The target is the E component of the type III secretion system needle from Paraburkholderia.

Target sequence: MNLDDEMRDLRQADDAISAAQSRIGRQFELLQALDRDGHNTGQAEKLLAEMQKALQVMIQYRATIAAAIDSIKAKKL

Starting nanobody, numbered sequentially along the chain: QVQLQESGGGLVQPGGSLRLSCAASGSVVRNNGMGWYRQAPGKQREPVAISTSRGKTFYAEPVKGRFTISRDNAQNKVYLQMNSLKPEDTAVYYCWLDDPSTDEVSWGQGTQVTVSS

Modelled complex:
Amino acid sequence: MNLDDEMRDLRQADDAISAAQSRIGRQFELLQALDRDGHNTGQAEKLLAEMQKALQVMIQYRATIAAAIDSIKAKKL
Amino acid sequence: QVQLQESGGGLVQPGGSLRLSCAASGSVVRNNGMGWYRQAPGKQREPVAISTSRGKTFYAEPVKGRFTISRDNAQNKVYLQMNSLKPEDTAVYYCWLDDPSTDEVSWGQGTQVTVSS
């Protein structure tokens, strides 16, 4: 795996994380709207929990890519 | 349009605590969803905590167990108690209000929280 491949993977991970954070923001807004209107929030709460778990996995994956990049750069120095 | 004013930000050491306050114009806190978002440098604004108009609370995963949102309807304020602060909590914190009568969201100007040794 060369530096260019790792940098591309890092950008893709960052884009995925940004999109996931945006979806989580909309989920919080949905929870407020459902509760405000007296609707059951159970399904939306379960989905929020799953979205937050998925985000943590993406963040961990990004951390592994960042470490690989640092290792490549350290060898070149 | 409802005006929101945050206060209580500042510089604090890791492990420390801060309490943010958001004062709203008018008598709006009792009937509306309110919450806190934050924006770290170079990142998108993200939710931190919300308190629904009916008093339910929801938290972003990184802050669960450390942050507590509460409201005082009599004083027309919402609070964010932040405990066990970490450098990753460094951001501008924005108060937010959902006003269903206007179908608009109101934001404060933000208060800086910096967690650093």

Every structure and effect here is computed by comparing predicted complexes, and none is measured.

The first candidate makes the replacements S53H/Y59I in the binder's CDR2, where the backbones of S53 and Y59 hydrogen-bond to the target's Q32 and Q52, respectively. The pair is expected to reduce affinity. No reliable binding pose emerges, so the new contacts are unknown. Backbone bonds can survive a side-chain change, but the new shapes may shift the loop.

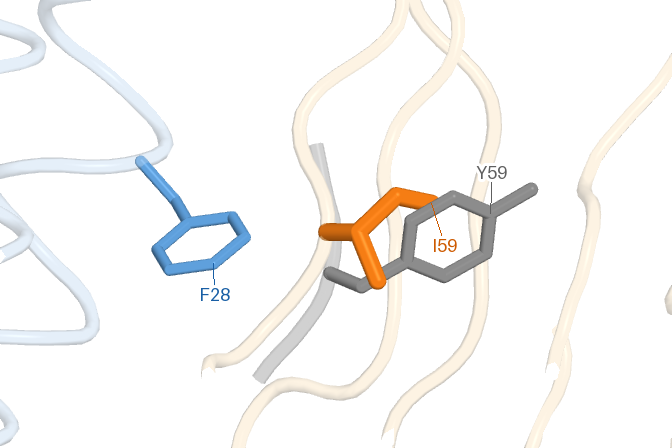
Y59I near target F28, with the old side chain gray, the new one orange and target residues blue. These views use one predicted model apiece and draw its polar contacts as dashes; only those that persist from model to model count as bonds in the text.

Next comes S53N/R54P/D98E. Besides S53's bond, this involves R54, which lies against target D35 and hydrogen-bonds to its backbone, and CDR3's D98, which touches target Q32 and forms a salt bridge with R36. Affinity is expected to fall sharply. The binder's placement becomes uncertain, perhaps because proline constrains the loop and cannot donate arginine's hydrogen bond.

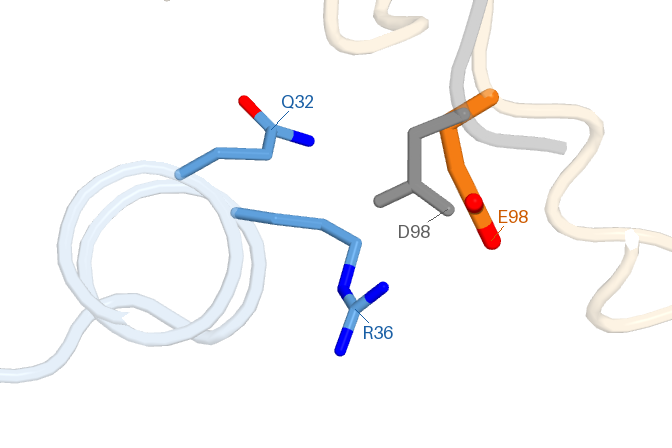
D98E beside target Q32 and R36, overlaid on the earlier pose.

I50V/T52N/F58N changes three CDR2 residues. I50 rests on target F28 and Q32, T52 touches Q32 and hydrogen-bonds to D35, and F58 lies against L31 and E45. Together they are expected to reduce affinity greatly. The complex cannot be modelled with confidence; valine and asparagine plausibly cover less of the target's hydrophobic F28 and L31.

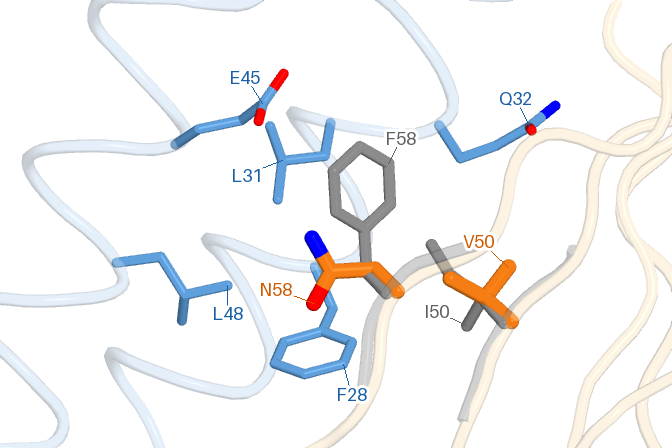
F58N and I50V overlaid on the earlier pose, near target F28, L31 and E45.

I50M/T52Y/P100D revisits binder positions 50 and 52, both against target Q32, and adds CDR3's P100, which leans on target R36. A large drop in affinity is expected. No dependable pose results. Tyrosine may be too big for threonine's place, though the three effects cannot be separated.

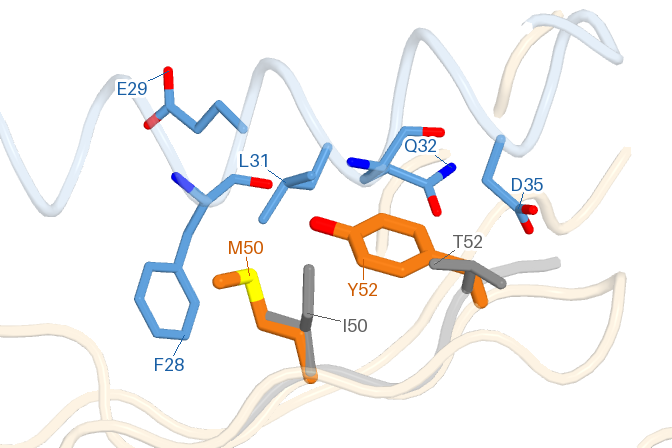
T52Y and I50M near target F28, Q32 and D35, superimposed on the earlier pose.

In G33R/I50N, the binder's CDR1 glycine only grazes target Q32, while I50 covers F28. This candidate is expected to reduce affinity substantially. Its docking is unresolved. Arginine may crowd a spot that held no side chain, and polar asparagine is a poor partner for an aromatic ring.

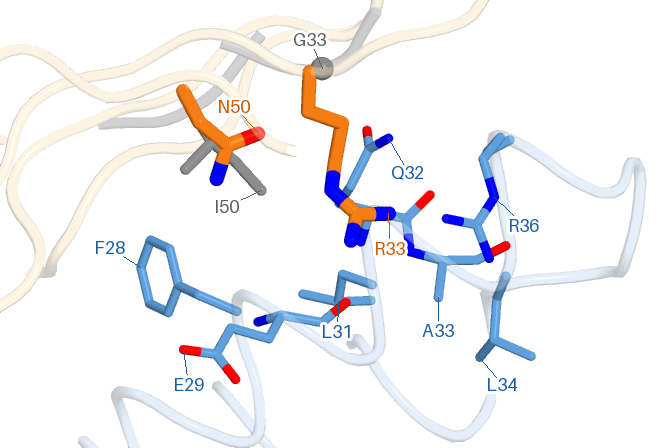
G33R and I50N on the earlier pose, with target F28, Q32 and R36.

R54N/F58Y replaces the binder's arginine at target D35 and its phenylalanine at L31 and E45. Expected affinity drops steeply. Without a trustworthy pose the cause is unclear, but tyrosine retains the ring, whereas asparagine gives up both reach and positive charge beside an acidic residue.

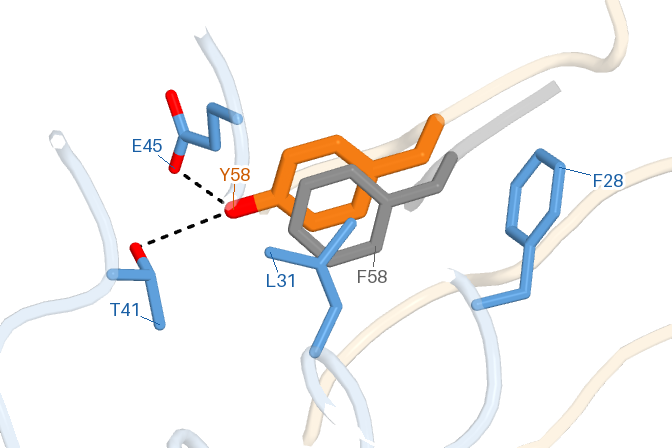
F58Y among target F28, L31, T41 and E45.

S53N/R54W/D98E again alters the binder residues that meet target Q32, D35 and R36. It is expected to reduce affinity markedly. The model settles on no convincing arrangement. Tryptophan fares no better than proline in this combination, so the lost arginine or either shared replacement could be responsible.

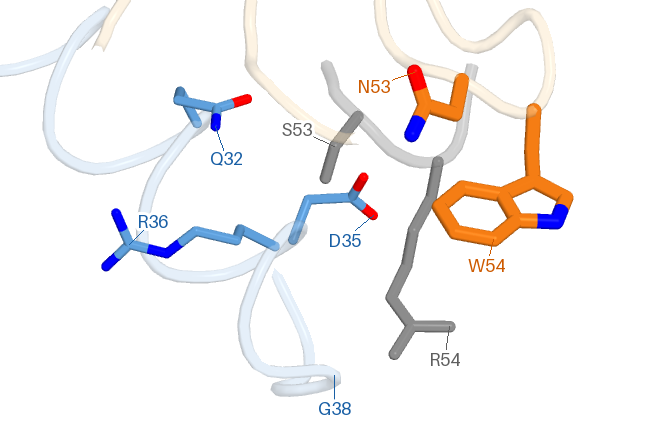
R54W and S53N laid over the earlier pose, near target Q32, D35 and R36.

With Y59V/P100Y, the binder changes at its backbone bond to target Q52 and its proline against R36. The expected loss of affinity is large. New contacts cannot be assigned, although branched valine might disturb the backbone at 59, and tyrosine adds considerable bulk to CDR3.

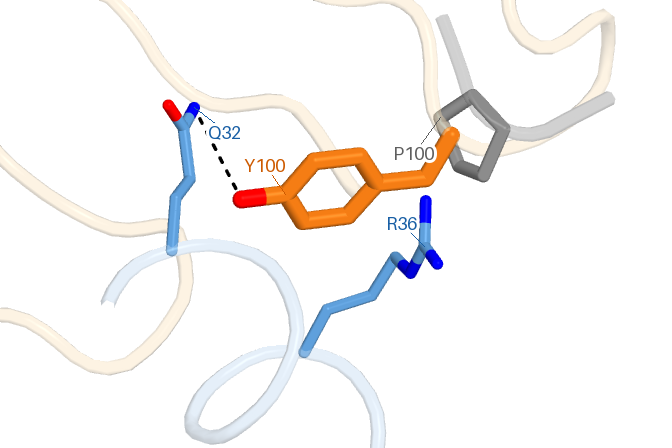
P100Y beside target Q32 and R36.

G33S/S51R replaces two binder residues that merely brush target Q32. The combination is expected to reduce affinity severely. The predicted pose is unreliable, and such faint original contacts do not explain the loss. These small residues may matter for the shape of the binder itself.

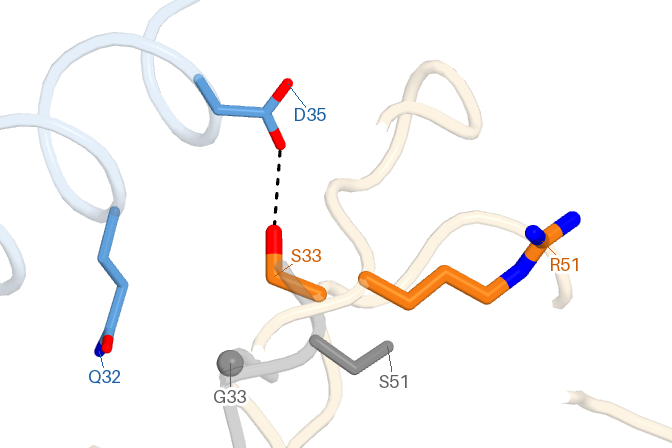
G33S and S51R near target Q32 and D35.

R54Y/P100R exchanges the binder residues lying on target D35 and R36. Lower affinity is expected. No clear binding mode appears. Charge offers a possible reason, since an arginine leaves the acidic D35 and another arrives near the basic R36.

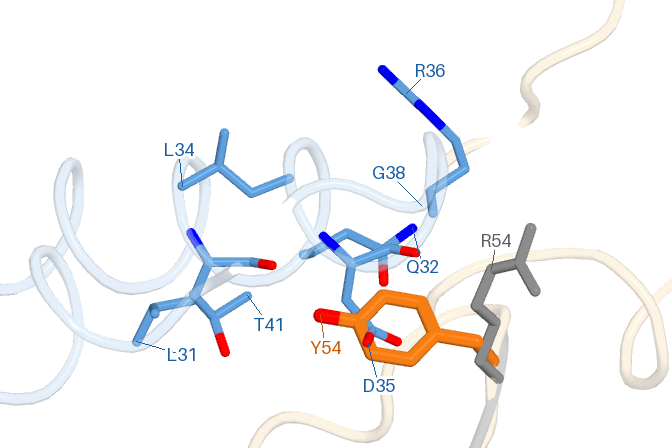
R54Y superimposed on the earlier pose, near target D35, R36 and G38.

G33A/Y59R/P100F involves the binder's light touch on target Q32, its backbone bond to Q52 and its contact with R36. Affinity is expected to decline greatly. The geometry remains undetermined. Even alanine may be awkward at 33, but the two larger changes are equally suspect.

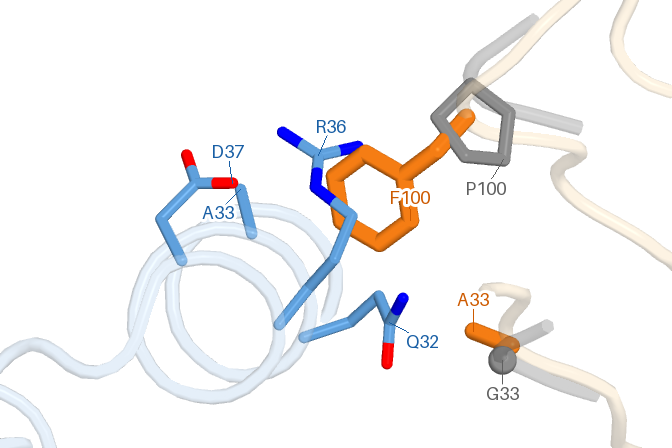
P100F and G33A on the earlier pose, with target Q32, A33, R36 and D37.

T52P/R54L replaces two binder residues that both hydrogen-bond to target D35. This is expected to reduce affinity by a wide margin. The pose cannot be trusted, but neither new side chain can donate a hydrogen bond, which probably leaves D35 short of partners.

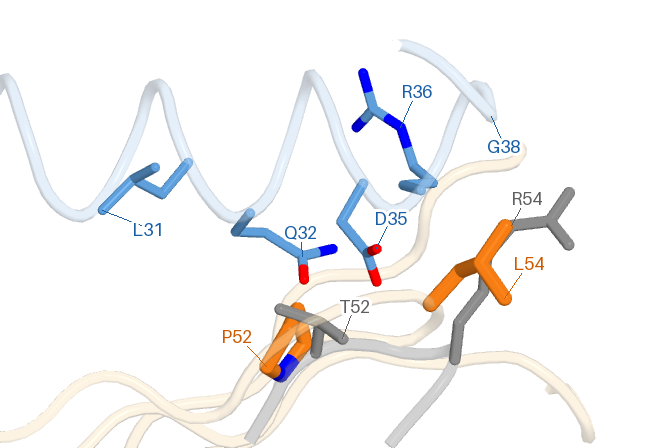
R54L and T52P overlaid on the earlier pose, around target Q32, D35 and R36.

I50T/Y59N puts smaller polar residues where the binder touches target F28 and Q32 and bonds to Q52. The pair is expected to reduce affinity. Again the contacts are uncertain. Like valine and asparagine at 50, threonine may offer F28 too little nonpolar surface.

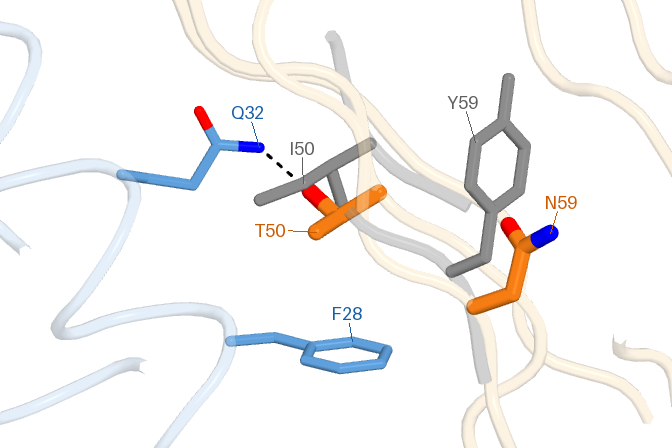
I50T and Y59N with target F28 and Q32.

I50M/S101R, still made on the starting binder, changes the isoleucine against target F28 and Q32 and a CDR3 serine with no stable target contact. It is expected to enhance affinity and becomes the best design so far. M50 keeps both contacts, while R101 finds no steady partner. Elsewhere, binder S53 adds a hydrogen bond to Q32, and binder F58 reaches L48. Flexible, nonpolar methionine may let CDR2 settle more closely, though its effect is not isolated.

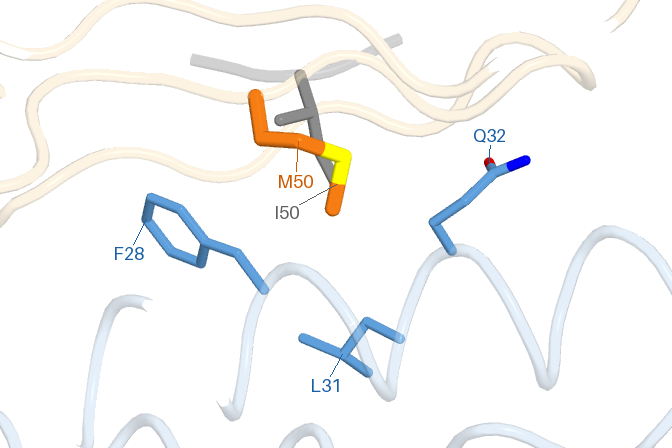
I50M against target F28, L31 and Q32.

On this new background comes T52Y/F58W. Binder T52 bonds to target D35, and F58 now lies against F28, L31, E45 and L48. A steep reduction in affinity is expected. No credible pose is found, and both larger side chains could crowd the interface. T52Y also featured in the earlier loss with I50M, which makes it a likely culprit.

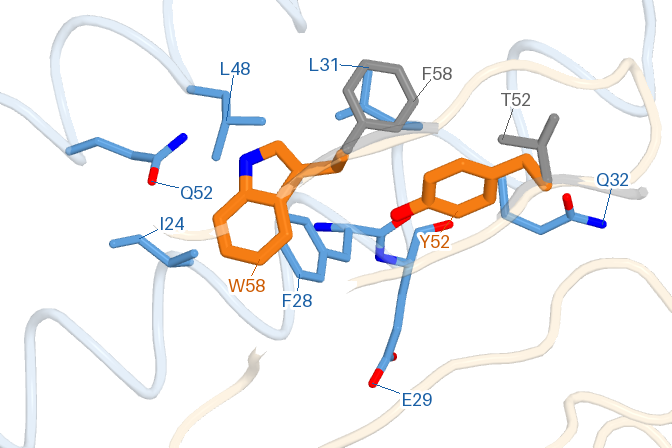
F58W and T52Y laid over the earlier pose, near target F28, L31, Q32 and L48.

F58Y/P100D changes that same binder phenylalanine and the proline, which by now scarcely reaches target R36. This candidate is expected to enhance affinity, and both replacements join I50M/S101R in the best design so far. Y58 preserves the ring's contacts and adds a hydrogen bond to target E45. D100 hydrogen-bonds to Q32 and rests against R36, forming a salt bridge. Each seems to supply a complementary polar partner. Both appeared in losing combinations earlier, so accompanying replacements or the background evidently matter.

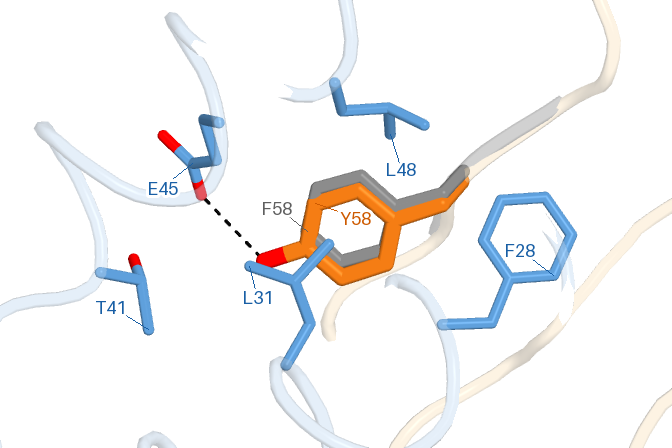
F58Y with target F28, L31, T41, E45 and L48.

R54H/Y58Q follows. Binder R54 currently lies on target D35 and R36, while Y58 covers the patch around F28 and bonds to E45. The change is expected to reduce affinity strongly. H54 keeps both contacts and adds hydrogen bonds to D35. Q58 touches L48 and bonds to E45's backbone but loses F28 and L31, and the binder's framework residues E46 and P47 lose target Q21. New contacts form elsewhere, yet apparently cannot make up for the missing ring.

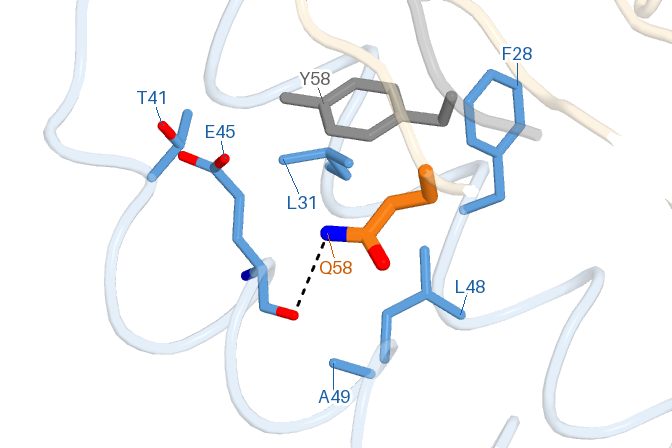
Y58Q near target F28, L31, E45 and L48.

N32S/D99V/V105S is built on the design that retains R54 and Y58. The binder's N32, in CDR1, just skims target Q32, and CDR3's D99 and V105 make no lasting target contact. Affinity is expected to rise, and all three are kept. S32 still skims Q32, V99 has no steady partner, and S105 grazes target E29. Nearby, binder N31 gains a backbone hydrogen bond to Q32 and binder D98 meets E29. Binder D100 no longer rests on R36 but keeps its salt bridge, while R101 approaches the like-charged R36. These mixed changes do not clearly explain the gain; the loops may have shifted.

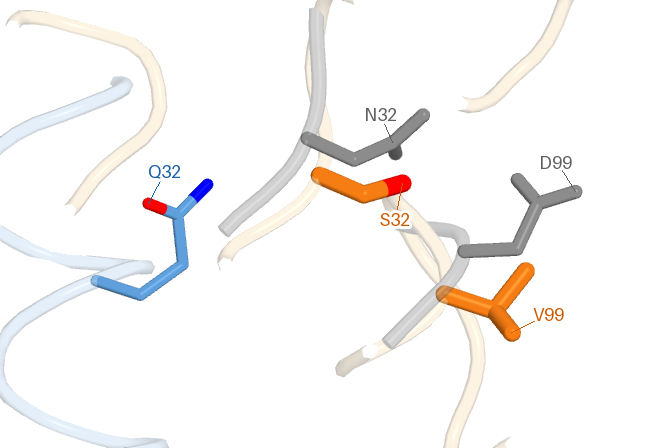
N32S and D99V with target Q32.

The best design overall is therefore N32S/I50M/F58Y/D99V/P100D/S101R/V105S. Its interface is confidently modelled, and it is expected to enhance affinity greatly over the start.

Final sequence: QVQLQESGGGLVQPGGSLRLSCAASGSVVRNSGMGWYRQAPGKQREPVAMSTSRGKTYYAEPVKGRFTISRDNAQNKVYLQMNSLKPEDTAVYYCWLDVDRTDESSWGQGTQVTVSS

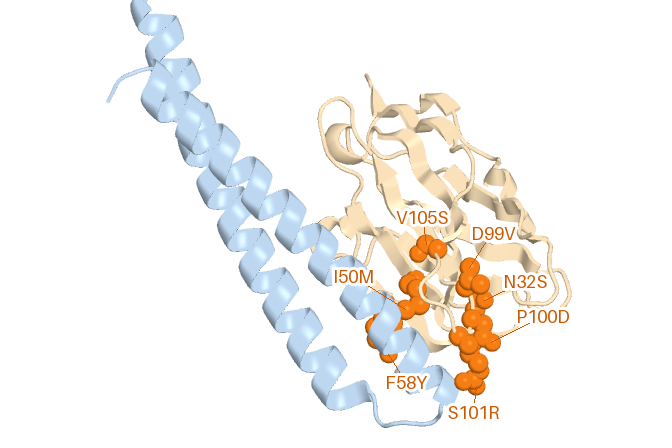
The final complex, with the target pale blue, the binder pale orange and side chains that differ from the start as orange spheres.

The predictions favor a binder that covers the target's hydrophobic patch of F28, L31 and L48 and pairs with the polar residues around it. That means a long nonpolar side chain such as methionine at binder position 50 and an aromatic ring at 58, with tyrosine also bonding to target E45. The framework contributes through P47 on target I24, G25 and F28, and E46 at Q21.

On the polar side, the predictions favor small hydroxyl-bearing residues at binder 52 and 53 for target D35 and Q32, arginine at 54 over D35, and K56 for T41 and E45. Binder Y59 and E61 hold target Q52 through their backbones. In CDR3, aspartate at 100 complements target R36, and R101 ultimately forms a salt bridge with D37.

The changes to avoid appear to be bulk or proline at binder 52, small or polar residues at 50, loss of the ring at 58, and replacement of G33, S53, R54 or Y59. Each was tried only alongside other replacements, so these are predicted preferences of combinations, and the share owed to any one residue remains uncertain.